# Binding an acidic face of a Halobacteria O-acetyltransferase

This site on an O-acetyltransferase from Halobacteria mixes acidic side chains with prolines and aliphatic patches. An antibody Fv must cover the nonpolar surface without leaving buried charges unpaired. All structures and binding effects here are computed, not measured.

Target: MTEDPRDRFDEWEQPEIRDGELTEYNWVVHKPEGLELAKYVDIGAFTVINAHAGILIESGVQIGPHCDIHSNSTIDGEEGPIVIRDGARIGSHTTILPNVEIGENALVGSHSLVCEDVPPGEFVTGVPATLKE

Starting Fv: VH: EVKLVESGPELKKPGETVKISCKASGFTFTQKAINWVKQAPGKGLKWMGWINVGQGQPTYADDFKGRFAFSLETSASTAYLQINNLKNEDTATYFCARRSSGSDTDDYWGQGTTLTVSS VL: DIVMTQAPATLSVTPGDRVSLSCRASQSVAFLVYWYQQKSHESPRLLLKYASISLSGIPSRFSGSGSGSDFTLTINSVEPEDVGMYYCQNTGQEQYTFGGGTKLEIK

Computed backbone of the complex, before any changes:
Amino acid sequence: MTEDPRDRFDEWEQPEIRDGELTEYNWVVHKPEGLELAKYVDIGAFTVINAHAGILIESGVQIGPHCDIHSNSTIDGEEGPIVIRDGARIGSHTTILPNVEIGENALVGSHSLVCEDVPPGEFVTGVPATLKE
Amino acid sequence: EVKLVESGPELKKPGETVKISCKASGFTFTQKAINWVKQAPGKGLKWMGWINVGQGQPTYADDFKGRFAFSLETSASTAYLQINNLKNEDTATYFCARRSSGSDTDDYWGQGTTLTVSS
Amino acid sequence: DIVMTQAPATLSVTPGDRVSLSCRASQSVAFLVYWYQQKSHESPRLLLKYASISLSGIPSRFSGSGSGSDFTLTINSVEPEDVGMYYCQNTGQEQYTFGGGTKLEIK
């Protein structure tokens, strides 16, 4: 597990986010007006965030590289907000589908497909992601 | 059919202990959090906290840190609320509820357990 | 803890009235507010999640709005069966506090 982002940042600078353009950290947001991004969030390179139907990412969240966080899926017509609660950690190469809430300090393993809420403190992994243990 | 069924009414004296049960059926118990909510007679709802069914870790609302304990018996699909050293202000109806979240289309509550604490 | 303040405490209305119930959070909770109805002698029922998203089977006369710290539940045309208590709940951070409630009654 990596350290809490609040421990890794001396001072927080809000990243500049333009619709569909890579940020200086090489991740991208579509429809950034739908994104609420708290302080001290660590997002890995080449993660794609589609905030069309609303996304909240709370403080201290860590998201690995190459994730897909989609509040809107045009292929199956699903949409709805995604909420990633304080201190949650999302492993690399993970897809989060519409209408999913990731609870406080929850842990999502790398290469997961998250189709359902993850209760606070739970550890899920896999395709589809289920409780590890 | 998803159901939460709570244990029956309790009549207790101050200083005693009570344990209220909440039995779940019709869903995978280990993947859902169980919330506890207090409602004193004629009063509003107070969130007491929740228990993470997977890891068995409770989170308590600030007003309920101390005499209150959440626990689980996963083999029986049952959550418990224990209240130690009962006080008159513990007189209330206690609800268990499946934690509502973004992916849920339905809401599930127990019928409530009435606890009366009197000398 | 986030304090959720509901107003008015009691709302006396005539069937068919359009009514609005207020819920204010002591600090921002984004869209993380739930609205519940509790009829006399019943368990609460969730009406709206995330401030404005209706659950399956909730009558269309119920709608919600707001974000940040100010939230409103609107009943476009009150029906006699809507009598009861209405609670908002913050689902932000670790403490999921309820508001004090608004009693809806018919004149």
């Amino acid at each position: 597990m990596t350290e809490d982002p609040r421990d890794r940042f001396d001072e927080w600078e809000q990243p500049e986010i333009r619709d569909g353009e890579l940020t200086e950290y090489n991740w991208v947001v579509h429809k950034p007006e739908g994104l609420e991004l708290a302080k001290y969030v660590d997002i890995g390179a080449f993660t794609v965030i589609n905030a069309h139907a609303g996304i909240l990412i709370e403080s201290g969240v860590q998201i690995g590289p190459h994730c897909d966080i989609h509040s809107n899926s045009t292929i199956d017509g699903e949409e709805g907000p995604i909420v990633i609660r304080d201190g949650a950690r999302i492993g690399s190469h993970t897809t989060i589908l519409p209408n999913v809430e990731i609870g406080e300090n929850a842990l999502v393993g790398s290469h997961s497909l998250v189709c359902e809420d993850v209760p606070p403190g739970e550890f899920v992994t896999g395709v589809p992601a289920t409780l590890k243990e | 059919e998803v159901k939460l069924v709570e244990s029956g009414p309790e009549l207790k004296k101050p200083g005693e202990t009570v344990k209220i049960s909440c039995k779940a059926s019709g869903f995978t118990f280990t993947q859902k959090a169980i919330n506890w909510v207090k409602q004193a007679p004629g009063k509003g709802l107070k969130w007491m906290g929740w228990i993470n069914v997977g890891q068995g870790q409770p989170t308590y609302a600030d007003d309920f840190k101390g005499r209150f304990a959440f626990s689980l018996e996963t083999s029986a699909s049952t959550a418990y609320l224990q209240i130690n050293n009962l006080k008159n202000e513990d007189t209330a109806t206690y609800f268990c509820a499946r934690r509502s979240s973004g992916s849920d289309t339905d809401d599930y509550w127990g019928q409530g357990t009435t606890l009366t604490v009197s000398s | 803890d986030i304090v959720m303040t509901q107003a008015p405490a009691t709302l006396s209305v005539t069937p068919g009235d359009r009514v609005s119930l207020s819920c204010r959070a002591s600090q921002s909770v984004a869209f993380l507010v739930y609205w519940y109805q509790q009829k006399s002698h019943e368990s609460p029922r969730l009406l709206l999640k995330y401030a404005s998203i209706s659950l399956s089977g909730i009558p269309s006369r119920f709608s919600g709005s707001g974000s940040g710290s100010d939230f409103t539940l609107t009943i476009n045309s009150v029906e006699p069966e809507d009598v009861g208590m209405y609670y908002c709940q913050n689902t932000g951070q670790e403490q999921y506090t309820f508001g004090g409630g608004t009693k809806l009654e018919i004149k």

Numbering is sequential along each chain. Antibody residues are marked heavy or light; all others are the target's. Each mutant is made from and compared with the incumbent, the best design so far.

## Mutant 1

How would heavy Asn52Arg/Gln55His/Gly102Arg change the interaction?

Prediction: It would weaken it. In the incumbent, these CDR-H2 and CDR-H3 positions hydrogen-bond to Pro120, Gly121, Glu122 and Asp117. The mutant cannot be placed reliably, so contacts cannot identify the responsible edit.

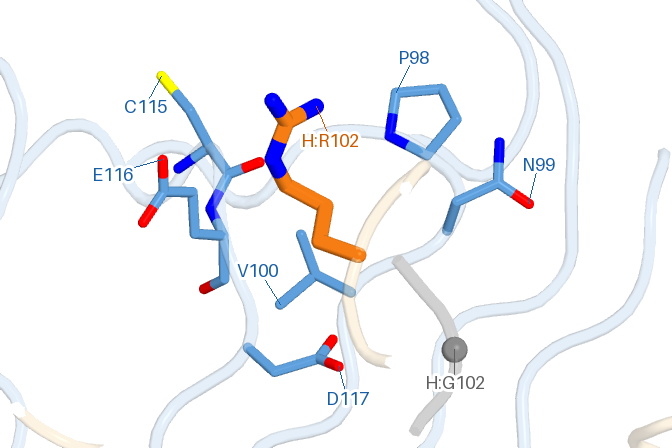
Heavy Gly102Arg, laid onto the incumbent's pose near Asn99, Cys115 and Asp117, with old side chains gray, new ones orange and target residues blue. In every panel, a dashed line is a polar contact in that particular model; the text goes by what most predictions agree on, which may be fewer bonds.

## Mutant 2

Is light Ile53Trp tolerated without loss of affinity?

Prediction: Yes, and affinity improves greatly. In CDR-L2, isoleucine packs against Pro81, whereas tryptophan also covers Glu79 and Gly80. A broad ring probably suits this exposed loop, although the pose also shifts, rearranging heavy-chain contacts. This becomes the incumbent.

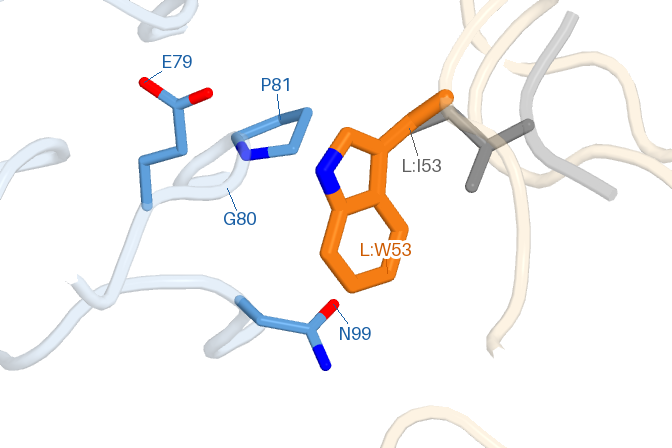
Light Ile53Trp with Glu79, Gly80 and Pro81.

## Mutant 3

Does heavy Gly102His with light Leu32Ala make a better or worse binder?

Prediction: A far worse one. The edits replace a glycine hydrogen-bonded to Asn99 and a CDR-L1 leucine resting on Leu56 and Val83. No dependable pose emerges to explain the loss.

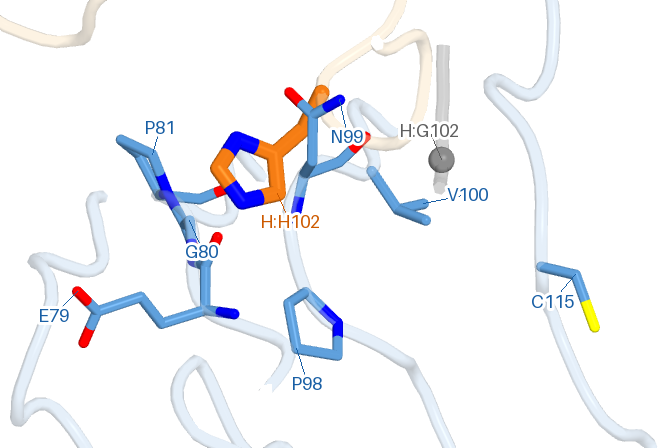
Heavy Gly102His, laid onto the incumbent's pose near Pro98, Asn99 and Val100.

## Mutant 4

How would heavy Thr30Lys/Gly102Arg affect binding?

Prediction: It would strengthen it. Glycine offered only backbone bonds to Asn99. Arginine forms a salt bridge with Glu78, bonds to Pro98's backbone and packs along Leu97, Asn99, Val100 and Cys115. Heavy position 30, previously out of contact, only grazes Leu131.

Arginine's long, charged side chain plausibly drives the gain, though it is not tested alone and also appeared in mutant 1, with different companions. Both edits carry forward.

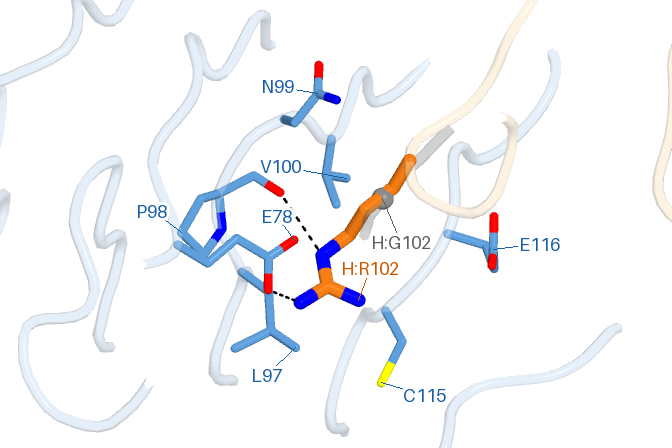
Heavy Gly102Arg with Glu78, Leu97, Pro98 and Cys115.

## Mutant 5

Is affinity preserved with light Gln93Asn?

Prediction: Yes, it is about unchanged. This CDR-L3 glutamine only brushes Glu58 and Arg85, so the shorter asparagine probably sacrifices little by losing touch. The incumbent stays.

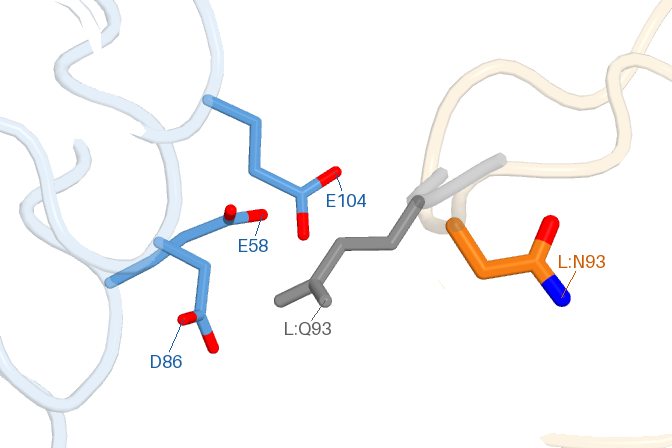
Light Gln93Asn with Glu58, Asp86 and Glu104.

## Mutant 6

Is the binder better or worse with heavy Ser103Tyr and light Ala30Tyr/Tyr50Trp?

Prediction: Far worse. The rings add packing: heavy Tyr103 on Cys115 and Glu116, light Tyr30 on Glu36, and light Trp50 on Asn99 and Glu101. However, hydrogen bonds vanish from heavy Ser101 and position 103 to Glu116, and from light position 50 to Glu101. Covering carboxylates while removing their partners may be the cost.

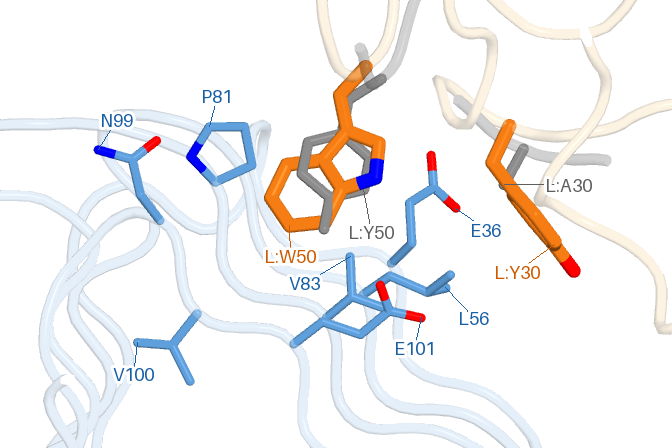
Light Tyr50Trp and Ala30Tyr with Glu36, Leu56, Val83 and Glu101.

## Mutant 7

What would heavy Ala33Ile with light Phe31Trp/Gly92Phe do to the interaction?

Prediction: It would strengthen it. In CDR-H1, alanine scarcely reached Pro119, while isoleucine packs against Pro119 and Pro120. Light Trp31 keeps phenylalanine's contacts with Ile55, Leu56, Pro81 and Val83 and adds Gly54. Light Phe92, like the glycine, remains marginal near Arg85. Fuller nonpolar coverage probably helps, but no edit is isolated. All three enter the incumbent.

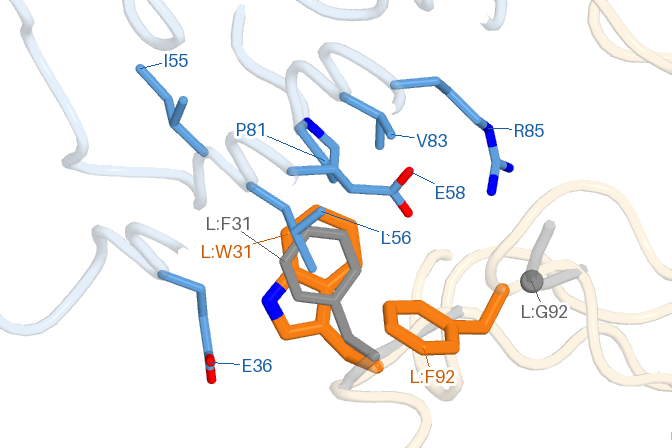
Light Phe31Trp and Gly92Phe with Ile55, Leu56, Pro81 and Arg85.

## Mutant 8

Can heavy Gly54Glu and light Leu32Ala be tolerated without losing affinity?

Prediction: No, affinity falls sharply. Heavy position 54 trades its backbone bond to Glu122 for packing on Glu122 and Leu131, bringing two acids together. Light Ala32 loses Val83 and hardly reaches Leu56. Repulsion, lost packing or both could be responsible.

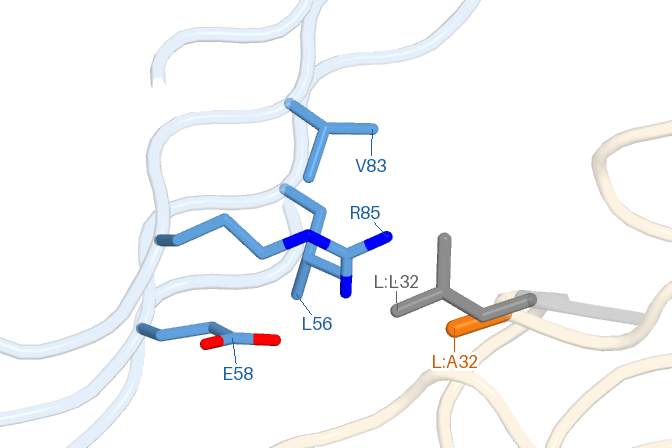
Light Leu32Ala with Leu56 and Val83.

## Mutant 9

Does heavy Gly54Ala/Arg99Lys/Ser101Arg give a better or worse binder?

Prediction: A much worse one. Heavy Ala54 packs on Leu131 but loses the bond to Glu122. Heavy Lys99 gives up arginine's salt bridge to Glu101, along with its closeness to the like-charged Arg85. Heavy Arg101 replaces serine's hydrogen bond to Glu116 with a salt bridge. The edits' separate effects are unresolved here.

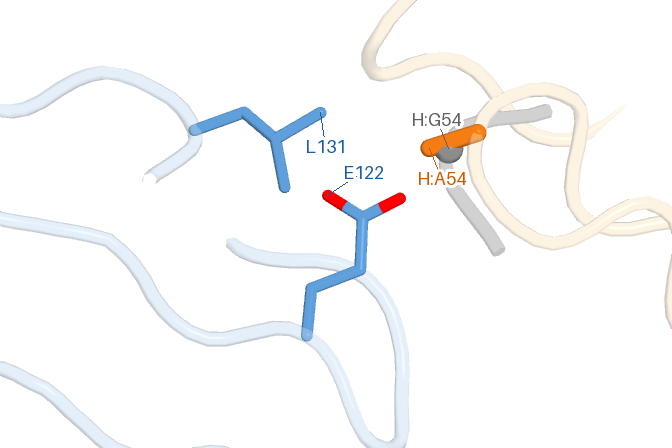
Heavy Gly54Ala with Glu122 and Leu131.

## Mutant 10

How would heavy Gln55Ser/Ser101Arg alter the interaction?

Prediction: It would weaken it. Glutamine bonded to Gly121 and Glu122, whereas serine just skims Glu122. Heavy Arg101 leaves Glu116 for salt bridges with Glu101 and Asp117, while heavy Gly54 and Ser103 lose backbone bonds. The new charge pairs apparently fail to compensate.

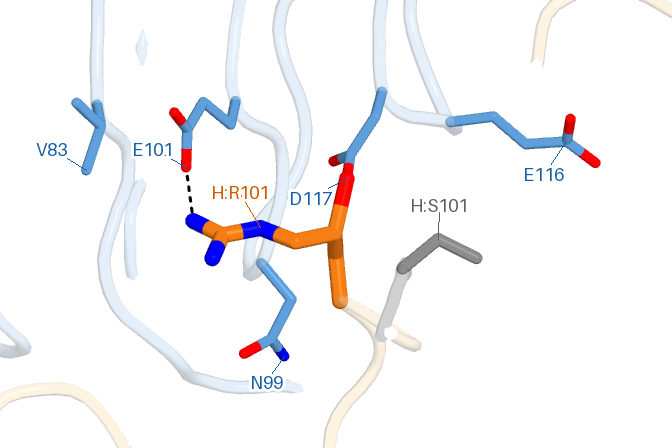
Heavy Ser101Arg with Glu101, Glu116 and Asp117.

## Mutant 11

Is heavy Ser101Arg alone tolerated without loss of affinity?

Prediction: No, the loss is large. A salt bridge replaces serine's hydrogen bond to Glu116, but heavy Ser103 loses its bonds to Glu116, and heavy Arg102 its bond to Cys115. The bulky side chain probably disturbs CDR-H3's fit. This edit could also account for the losses in mutants 9 and 10.

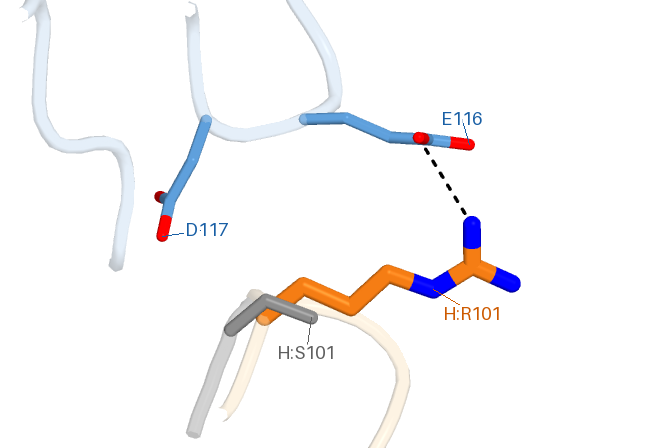
Heavy Ser101Arg with Glu116 and Asp117.

## Mutant 12

Would heavy Arg102Ser/Ser103Asp with light Trp31Phe bind better or worse?

Prediction: Worse. Heavy Ser102 still bonds to Cys115 but loses Glu78, Leu97 and Pro98. Heavy Asp103 puts negative charge beside Glu116, where serine made hydrogen bonds. Light Phe31 relinquishes Gly54. Any of these could contribute.

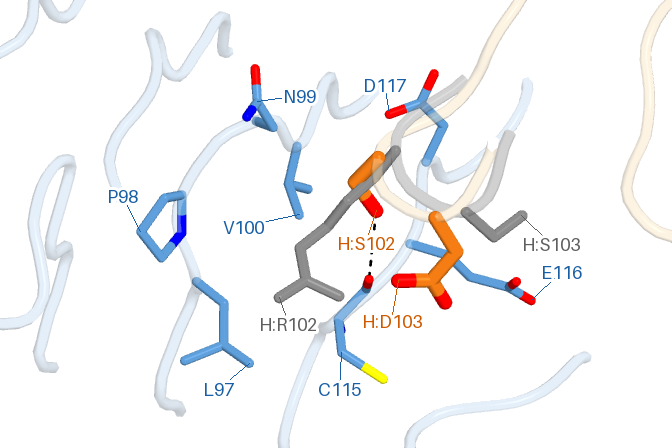
Heavy Arg102Ser and Ser103Asp with Leu97, Cys115 and Glu116.

## Mutant 13

How would light Tyr50Arg change binding?

Prediction: It would weaken it greatly. Arginine keeps contact with Pro81 and forms a salt bridge with Glu101, but loses Val83. Heavy Asn52 and Gly54 also lose bonds to Glu122. Tyrosine may fit because it both packs on Val83 and hydrogen-bonds to Glu101, a combination neither arginine nor tryptophan reproduces.

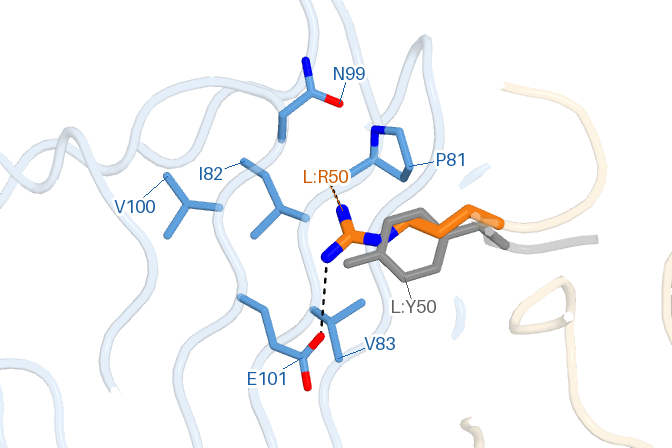
Light Tyr50Arg with Pro81, Val83 and Glu101.

## Mutant 14

Does affinity hold up with heavy Lys32Glu and light Tyr96Asn?

Prediction: No, it drops. The lysine's faint contacts with Glu116 and Pro119 disappear, as does the tyrosine's with Glu101. Heavy Gln31 also loses Asp117 and Pro119. Reversing a charge near Glu116 may hurt, but such faint contacts leave the cause uncertain.

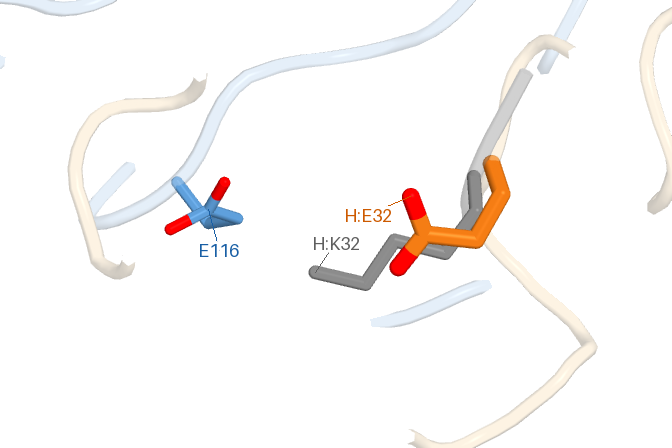
Heavy Lys32Glu with Glu116.

## What this target wants

The best design is mutant 7, predicted to bind far better than the start. It carries heavy Thr30Lys/Ala33Ile/Gly102Arg and light Phe31Trp/Ile53Trp/Gly92Phe.

Final Fv: VH: EVKLVESGPELKKPGETVKISCKASGFTFKQKIINWVKQAPGKGLKWMGWINVGQGQPTYADDFKGRFAFSLETSASTAYLQINNLKNEDTATYFCARRSSRSDTDDYWGQGTTLTVSS VL: DIVMTQAPATLSVTPGDRVSLSCRASQSVAWLVYWYQQKSHESPRLLLKYASWSLSGIPSRFSGSGSGSDFTLTINSVEPEDVGMYYCQNTFQEQYTFGGGTKLEIK

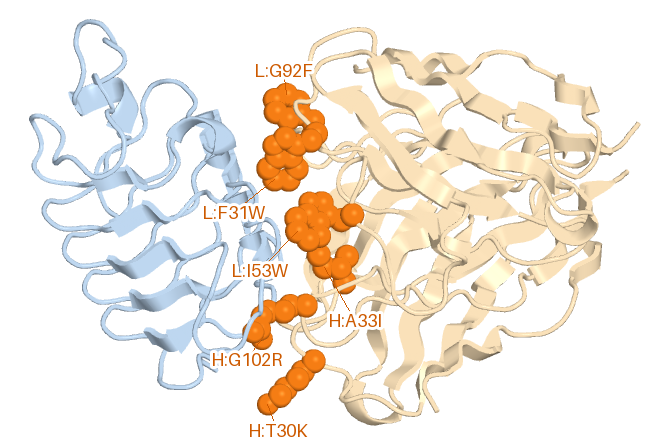
The final complex, with the target pale blue, the binder pale orange and side chains changed from the start as orange spheres.

On the light chain, the predictions favor broad rings and nonpolar packing: Trp53 over the Glu79–Pro81 loop, Trp31 and Leu32 against Leu56 and Val83, and Tyr50 with its hydroxyl toward Glu101. Of the edits kept, only light Ile53Trp is tested alone.

On the heavy chain, they favor nonpolar Ile33 and Trp50 against Pro120, with Asn52, Gly54 and Gln55 hydrogen-bonding around Glu122. In CDR-H3, Arg99 pairs with Glu101, and Arg102 reaches Glu78 between two small serines that bond to Glu116.

They argue against arginine at heavy 101 or light 50, despite the salt bridges it makes. With less certainty, since those edits came in groups, they also discourage shrinking light Leu32, enlarging heavy Gly54 or Ser103, and placing acids beside Glu116 or Glu122.